The target is 3-hydroxyacyl-ACP dehydratase from Gammaproteobacteria.

Target sequence: MSQCHTGDSVVLVLRLNPQLSDFKGHFPSYPILPGVTQIDWAVYFSQRILGTPTVFAGMDVIKFQEPIQPNQDVQLSLSWNGEKAKLHFCYTSEDEGNVVTHSSGRISLEVAQSPQACIHRG

Starting minibinder sequence: GLLLSMMEALSIAVRLFAKYRRQYGDFDVSMEAMMKEVERKMKESPNFKENFERFVKEVPELFSLYQ

Co-folded model of the target and the binder:
């Protein structure tokens, strides 16, 4: 959180290994990164880097615009608004200086359990 | 209303996928496990079935259908 002021943010560069199982079963002659994987990674990295809650509680907006294919570097931009409990993600890449937007969305995240541990006492 | 109900079905499927992805690591194994649970829920709940099927139609890219 350098200068964002109201939330935490990070930009990750992901090198997409063509041997990922996500590409092999999806699709044999036309490998693309599944949308559900893109969401899973966004939540995973947000928890580990930004310390966000971990439970996917919904999405307000989701757009898949350009397929993500193997053998390209893709940026994952994450921005967490703790007051609203919303994670914004955006997958982009660069082609000859042009920014390509692959996908974006806004995810609601919740804690797995209450800090008071009411569920544990049951 | 309808959009909220589809988001609830989405949340269930996404959480199941994440659970199995942590357990199995492999995408195809995780997707298969998630889909088995989704199919069971669809048999148990016509409302869940309608919402899930509508969501897949509205956001095909989530499960790998790009346009």
């Amino acid at each position: 959180m350098s200068q964002c002021h109201t939330g935490d943010s990070v930009v990750l560069v992901l090198r997409l290994n063509p041997q990922l199982s996500d590409f092999k079963g999806h699709f044999p002659s036309y490998p693309i990164l599944p949308g559900v994987t893109q969401i899973d990674w966004a939540v995973y990295f947000s928890q580990r880097i930004l310390g966000t809650p971990t439970v996917f509680a919904g999405m307000d907006v989701i757009k898949f615009q350009e397929p993500i294919q193997p053998n390209q570097d893709v940026q994952l931009s994450l921005s967490w608004n703790g007051e609203k409990a919303k994670l914004h993600f955006c997958y982009t890449s660069e082609d000859e200086g042009n920014v390509v937007t692959h996908s974006s969305g806004r995810i609601s995240l919740e804690v797995a359990q209450s800090p008071q541990a009411c569920i544990h006492r049951g | 209303g309808l959009l909220l109900s589809m988001m609830e079905a989405l949340s269930i499927a996404v959480r199941l996928f994440a659970k199995y992805r942590r357990q199995y690591g492999d995408f195809d194994v995780s997707m298969e496990a998630m889909m088995k649970e989704v199919e069971r829920k669809m048999k148990e709940s016509p409302n869940f079935k309608e919402n899930f099927e509508r969501f897949v139609k509205e956001v095909p890219e989530l499960f790998s259908l790009y346009q």

None of these binders has been made or tested, and every structure and binding effect described is a prediction.

## Mutant 1: L10E and F17M

The first mutant pairs L10E with F17M in the binder's first helix, and predicted binding is greatly reduced from the start. In the starting design, L10 rests against target F56 and M59, and F17 against target V36 and D40. The mutant cannot be placed reliably on the target. A charged glutamate probably suits the nonpolar neighbors of position 10 poorly, but losing the ring at 17 may also matter.

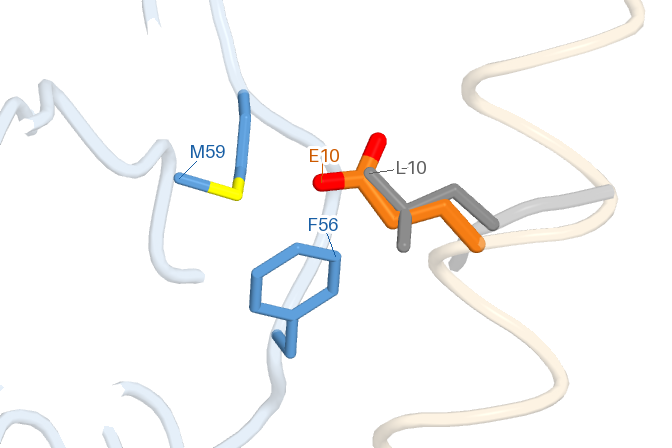
L10E is overlaid on the starting pose, with the old side chain in gray, the new one in orange, and target F56 and M59 in blue. Here and below, any dashes link polar atoms that lie close in one sampled model; only those that persist from model to model count as bonds in the text.

## Mutant 2: L62Q and F63Y

With L62Q and F63Y in its C-terminal loop, the binder scores far below the start, which remains the running best. L62 nestles among target G35, V36, I39 and F64, and its backbone hydrogen-bonds to those of G35 and V36. Binder F63 only grazes target H26. No dependable pose emerges for the mutant. A polar amide in the leucine's greasy niche is a plausible cause, though the two mutations are not separated.

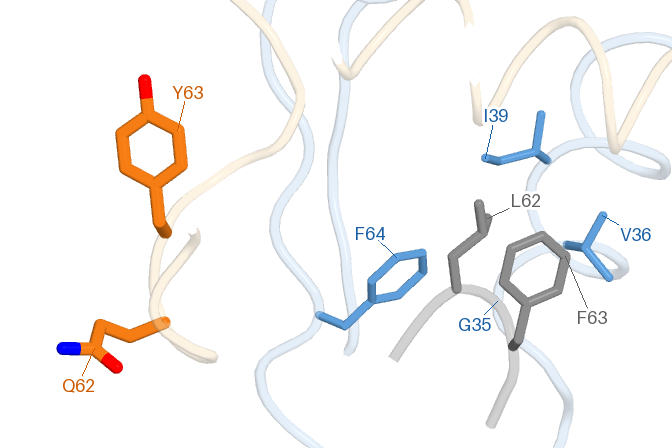
L62Q and F63Y are laid onto the starting pose beside target G35, V36, I39 and F64.

## Mutant 3: D26G

D26G, in the loop before the binder's second helix, is predicted to be very harmful. D26 makes only glancing contact with target S21, and the mutant's placement is uncertain, so contacts do not explain the loss. Glycine allows far more backbone freedom than aspartate and may loosen the loop that positions the next binder residue, F27, against the target.

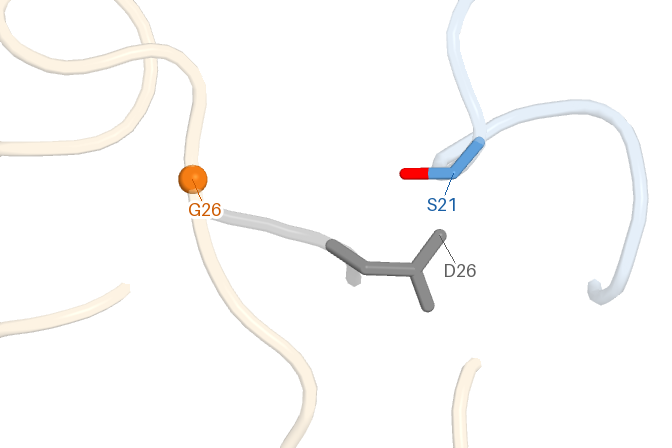
D26G is superimposed on the starting pose near target S21.

## Mutant 4: F17K and L62Y

Combining F17K in the first helix with L62Y in the C-terminal loop is expected to reduce affinity sharply. Both original side chains touch target V36, and the mutant has no trustworthy pose. Lysine might in principle pair with target D40, but it gives up a broad nonpolar face. Tyrosine may be too bulky for the leucine's place beside target G35. Either could account for the result.

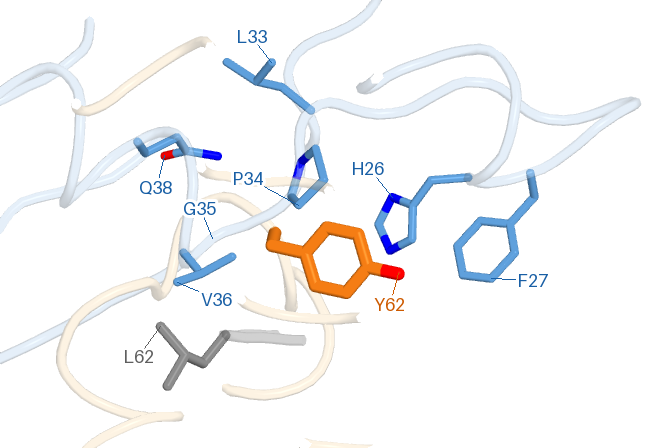
L62Y is overlaid on the starting pose among target residues including P34, G35, V36 and Q38.

## Mutant 5: R15L

R15L, in the first helix, scores below the running best. R15 lies against target F56 and donates a hydrogen bond to its backbone. The leucine's contacts cannot be assigned with confidence, but its side chain has no way to make that bond. This suggests that a nonpolar residue is not enough here, even next to an aromatic ring.

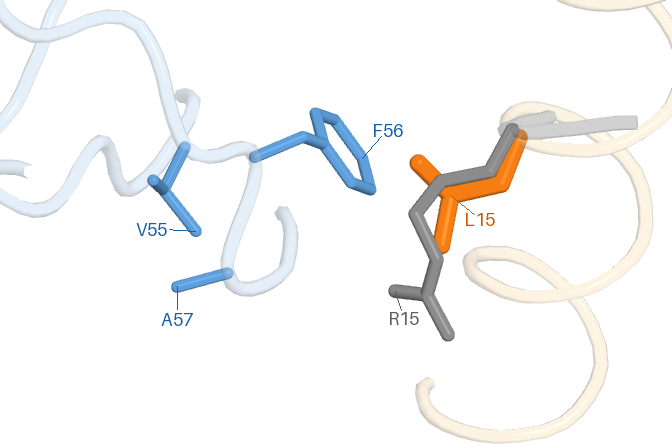
R15L is shown with target V55, F56 and A57.

## Mutant 6: F17M and F27Y

Predicted binding is much reduced when F17M accompanies F27Y. Binder F27, in the second helix, fits among target S21, D22, H26, P34 and V36 and makes a backbone hydrogen bond to S21. Binder F17 also leans on V36, so the mutant alters two rings that share a patch. Its position on the target is unresolved, and the loss cannot be divided between the mutations.

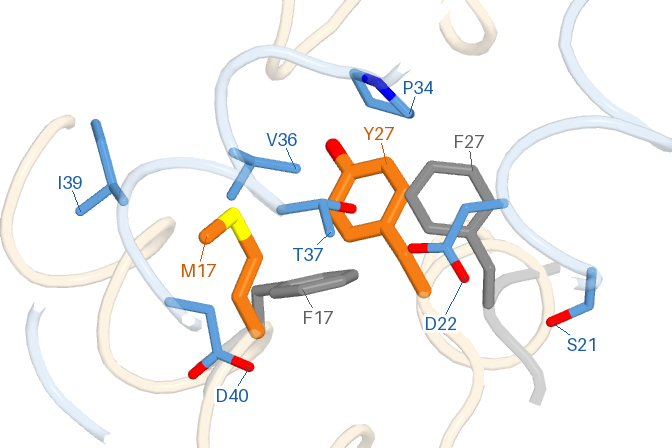
F27Y and F17M are laid onto the starting pose with target S21, D22, P34, V36 and D40.

## Mutant 7: R15H and E61L

R15H in the first helix and E61L in the C-terminal loop are together predicted to be harmful. E61 touches target F64 and shares a backbone hydrogen bond with target G35, which leucine could in principle keep. The modelled complex is too uncertain to tell. Histidine may fall short of the target F56 backbone that R15 reaches, which would fit the R15L result, but E61L could contribute too.

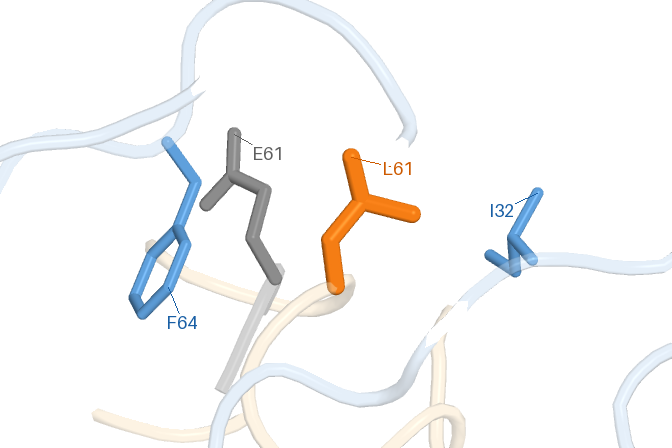
E61L appears beside target I32 and F64.

## Mutant 8: F27L

F27L, in the binder's second helix, is expected to reduce affinity greatly. The phenylalanine spans a patch running from target S21 and D22 to P34 and V36, and with leucine the binder finds no convincing pose. Since both residues are hydrophobic, the size and flat shape of the ring are probably what this site favors.

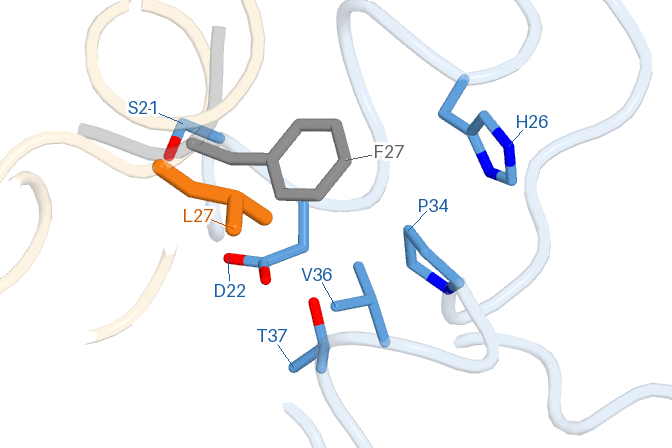
F27L is superimposed on the starting pose amid target S21, D22, H26, P34, V36 and T37.

## Mutant 9: S64L

With S64L in the C-terminal loop, predicted binding is greatly improved. The serine touches target H26 and F27. Leucine keeps these contacts and extends to target I32 and P34. The likely gain is the burial of a largely nonpolar patch that a small polar side chain leaves partly uncovered. S64L is carried forward, and this mutant becomes the running best.

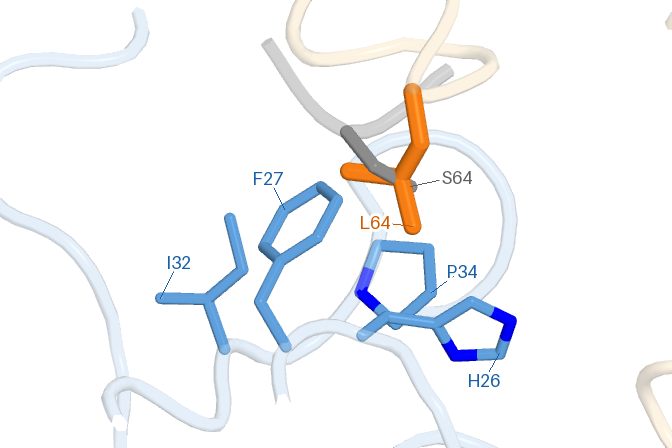
S64L is shown with target H26, F27, I32 and P34.

## Mutant 10: D28S and Y66M

Adding D28S in the second helix and Y66M near the C-terminus gives a mutant that scores far below the new running best. D28 skims target S21, K24 and H26, whereas serine skims only K24. Neither residue at 66 holds a lasting contact in this background.

Larger shifts occur elsewhere. Binder L65 moves onto target G35, V36 and F64, while binder V59 leaves F64, E61 loses its backbone bond to G35, and L62 stops resting on G35. This rearrangement may explain the loss, but which mutation drives it is unclear.

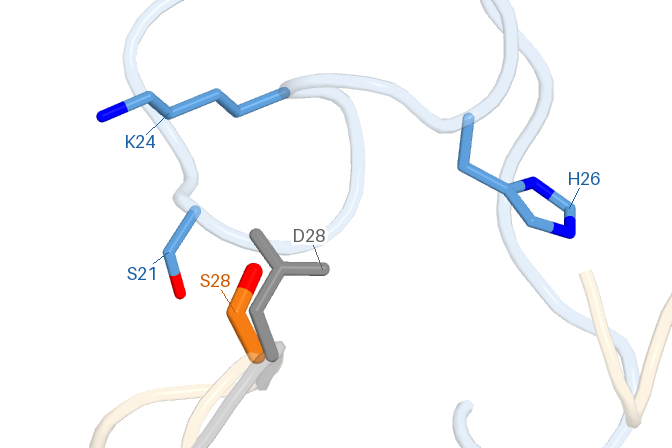
D28S appears with target S21, K24 and H26.

## Mutant 11: V59F and L62M

V59F and L62M, both in the C-terminal loop, are together expected to enhance affinity. Position 59 trades contact with target F64 for target I62, which binder F55 now touches as well. M62 keeps the leucine's contacts with target G35, V36 and F64 and its backbone bond to V36. It also reaches target I39 and bonds to the G35 backbone, as L62 does in the start but not in the S64L mutant.

Flexible methionine may settle into the niche more easily while the two rings cover target I62, although neither mutation can be credited alone. Both join S64L in the running best.

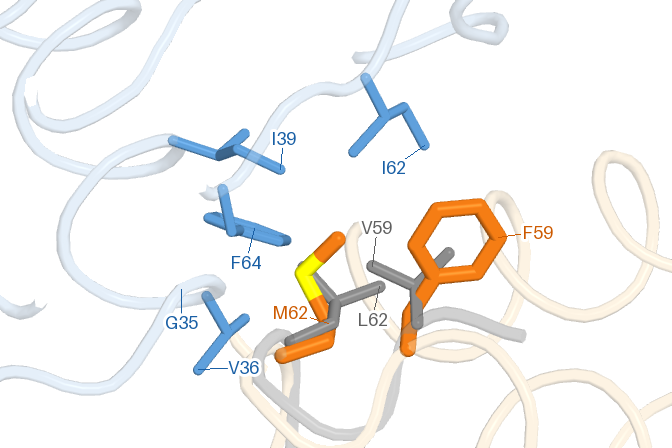
L62M and V59F are shown against target G35, V36, I39, I62 and F64.

## Mutant 12: A9I and L64E

A9I in the first helix, combined with L64E in the C-terminal loop, is predicted to be very harmful. A9 has no consistent contact with the target, whereas L64 covers target H26, F27, I32 and P34. The mutant yields no reliable complex. Placing a charge on that patch is the likelier problem, though a bulkier residue at 9 could disturb the binder's own fold.

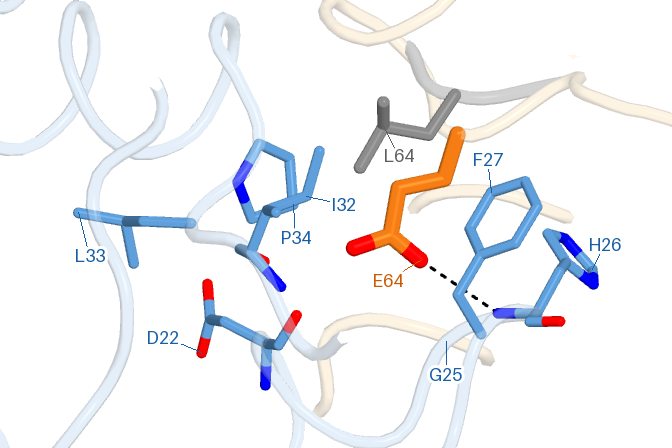
L64E is shown among target residues including H26, F27, I32 and P34.

## Mutant 13: M62I and F63N

The loop mutations M62I and F63N leave predicted binding much reduced. The new isoleucine touches target I62 but loses target I39 and the backbone bond to G35. Binder F63, which in the running best lies on target V36, gives way to an asparagine that hydrogen-bonds to target H26.

Elsewhere, binder M7 gains target M59, but binder F27, F55 and L64 lose target H26, I62 and P34, respectively. A new hydrogen bond apparently does not make up for a less well seated loop, whichever mutation is responsible.

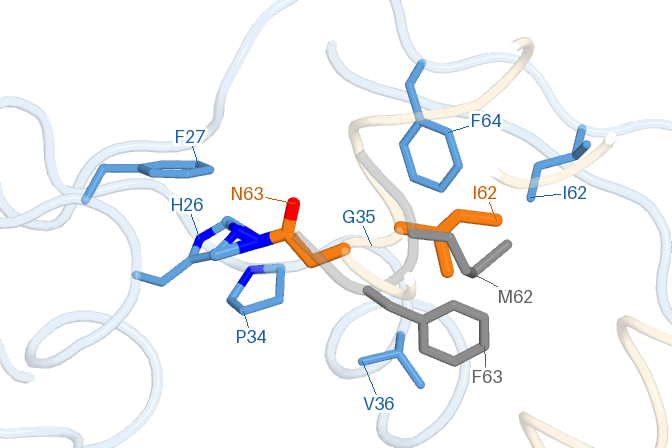
M62I and F63N appear with target residues including H26, G35, V36, I62 and F64.

## Mutant 14: L64G and L65F

A loop carrying L64G and L65F scores far below the running best. Glycine only brushes target H26 and P34 and loses target F27 and I32, while neither residue at 65 engages the target steadily. Binder F55 also leaves target I62, although binder M7 and F59 pick up target M59 and F64, respectively. Uncovering the leucine's patch is the simplest explanation, but L65F is not ruled out.

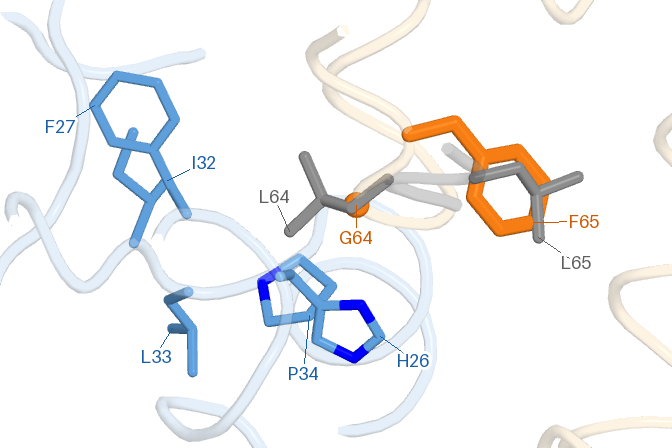
L64G and L65F are shown near target H26, F27, I32, L33 and P34.

## Mutant 15: D28R

D28R, in the second helix, is expected to reduce affinity. Both side chains make only marginal contact with target S21 and K24, so direct contacts explain little. Binder F27 loses target H26, which binder Y66 now touches, and binder M7 gains target M59. Aspartate often stabilizes the start of a helix, so replacing it may shift the neighboring F27. That would also fit the mutant containing D28S.

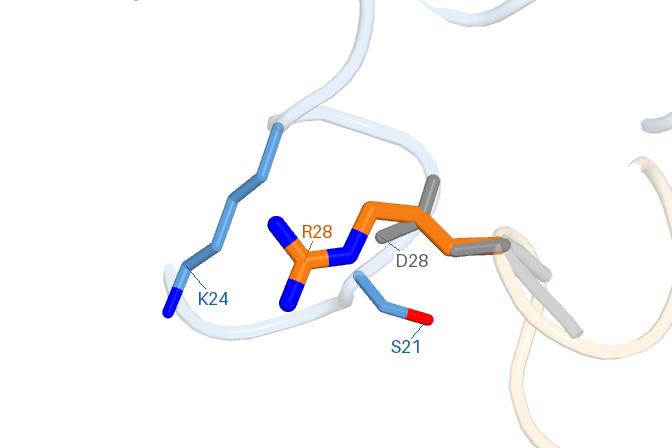
D28R appears beside target S21 and K24.

## Mutant 16: F27Y and F55R

With F27Y in the second helix and F55R in the third, predicted binding is greatly reduced. In the running best, binder F27 sits among target S21, D22, H26 and P34, and F55 lies against target I62. The mutant cannot be positioned with confidence. Each mutation adds polarity to a contacting side chain, and this pair alone cannot show which matters more.

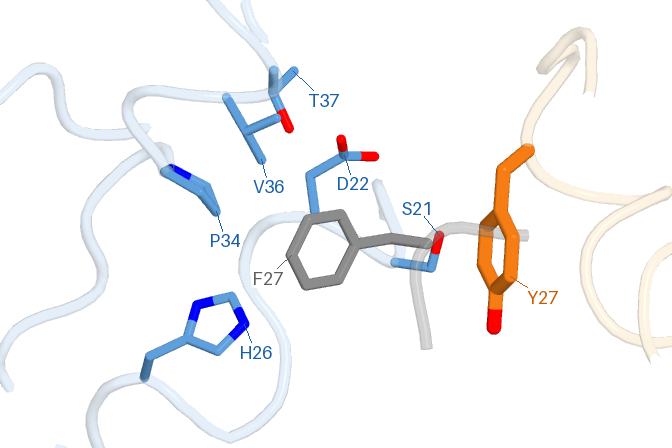
F27Y is overlaid on the running best's pose with target S21, D22, H26, P34, V36 and T37.

## Mutant 17: F27Y

On its own, F27Y scores below the running best. Tyrosine keeps the backbone bond to target S21 and the contacts with target S21, D22, H26 and P34, so the contacts do not reveal the cause. Its hydroxyl may be crowded or poorly solvated. The loss is smaller than in the previous mutant, suggesting that F55R does additional harm there, perhaps by putting a charge beside target I62.

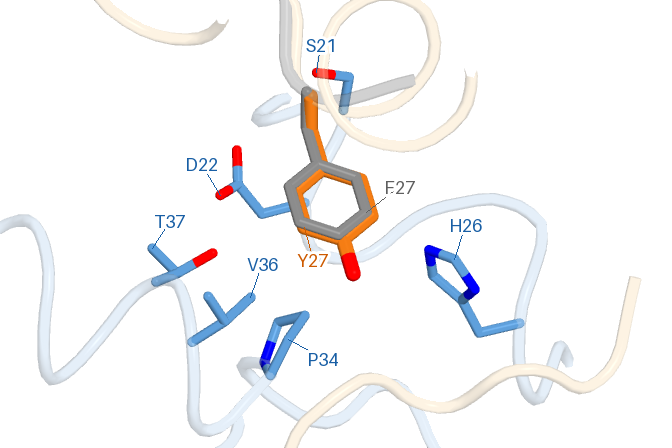
F27Y is shown amid target S21, D22, H26, P34, V36 and T37.

## Mutant 18: L64I

L64I, in the C-terminal loop, is predicted to be very harmful. Isoleucine retains target H26 and P34 but loses target F27 and I32. It has the same atoms as leucine, yet branches closer to the backbone, which changes its reach and the conformations it allows. Shape therefore seems to matter here as well as hydrophobicity.

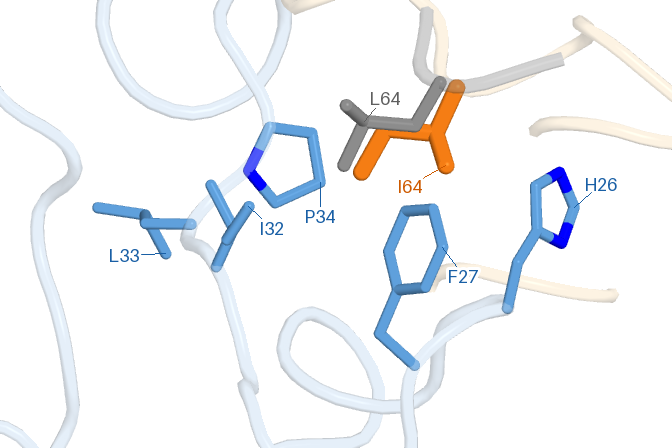
L64I appears with target H26, F27, I32, L33 and P34.

## Mutant 19: S11D

S11D, in the first helix, is expected to reduce affinity substantially. S11 sits against target F56, and no well-defined complex is found with aspartate. A larger, charged group probably fits poorly so close to the aromatic ring and the neighboring target backbone, where it would have to shed water without an obvious partner.

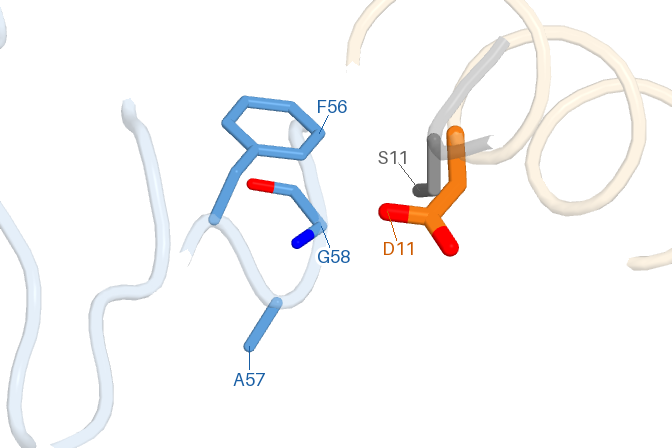
S11D is shown next to target F56, A57 and G58.

## The final design

The best design overall is mutant 11, which carries V59F, L62M and S64L. Its predicted binding is greatly improved over the start, and its interface is modelled with confidence.

Final sequence: GLLLSMMEALSIAVRLFAKYRRQYGDFDVSMEAMMKEVERKMKESPNFKENFERFVKEFPEMFLLYQ

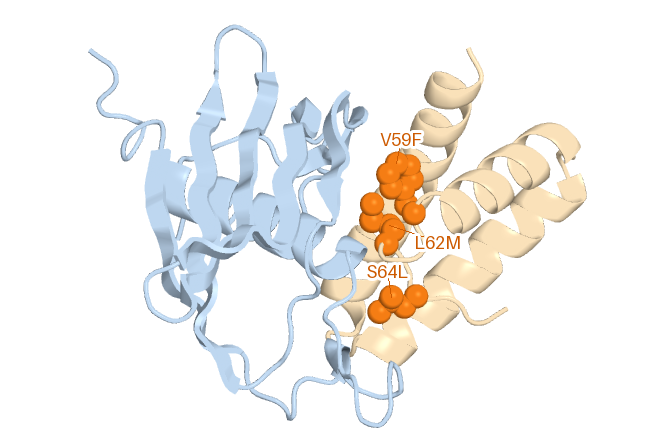
The whole final complex shows the target in pale blue and the binder in pale orange, with the side chains changed by V59F, L62M and S64L as orange spheres.

## What this target wants from a binder

The predictions favor closely fitted nonpolar side chains in the binder's C-terminal loop. The clearest case is leucine at 64, covering target H26, F27, I32 and P34, where serine and even isoleucine fare far worse. Methionine at 62 and phenylalanine at 59 are favored as a pair. M62 fills the niche by target I39 and F64 while its backbone bonds to G35 and V36, and F59 joins binder F55 on target I62.

In the binder's helices, the predictions prefer phenylalanine at 27 to either leucine or tyrosine. Along target F56, they favor a small serine at 11 and an arginine at 15 that can bond to the target backbone. Binder L10, F17 and F55 also appear worth keeping, though that evidence comes only from paired mutations.

The changes to avoid are charged or polar groups on the nonpolar patches, and replacements of binder D26 or D28, which are predicted to matter even though they scarcely meet the target.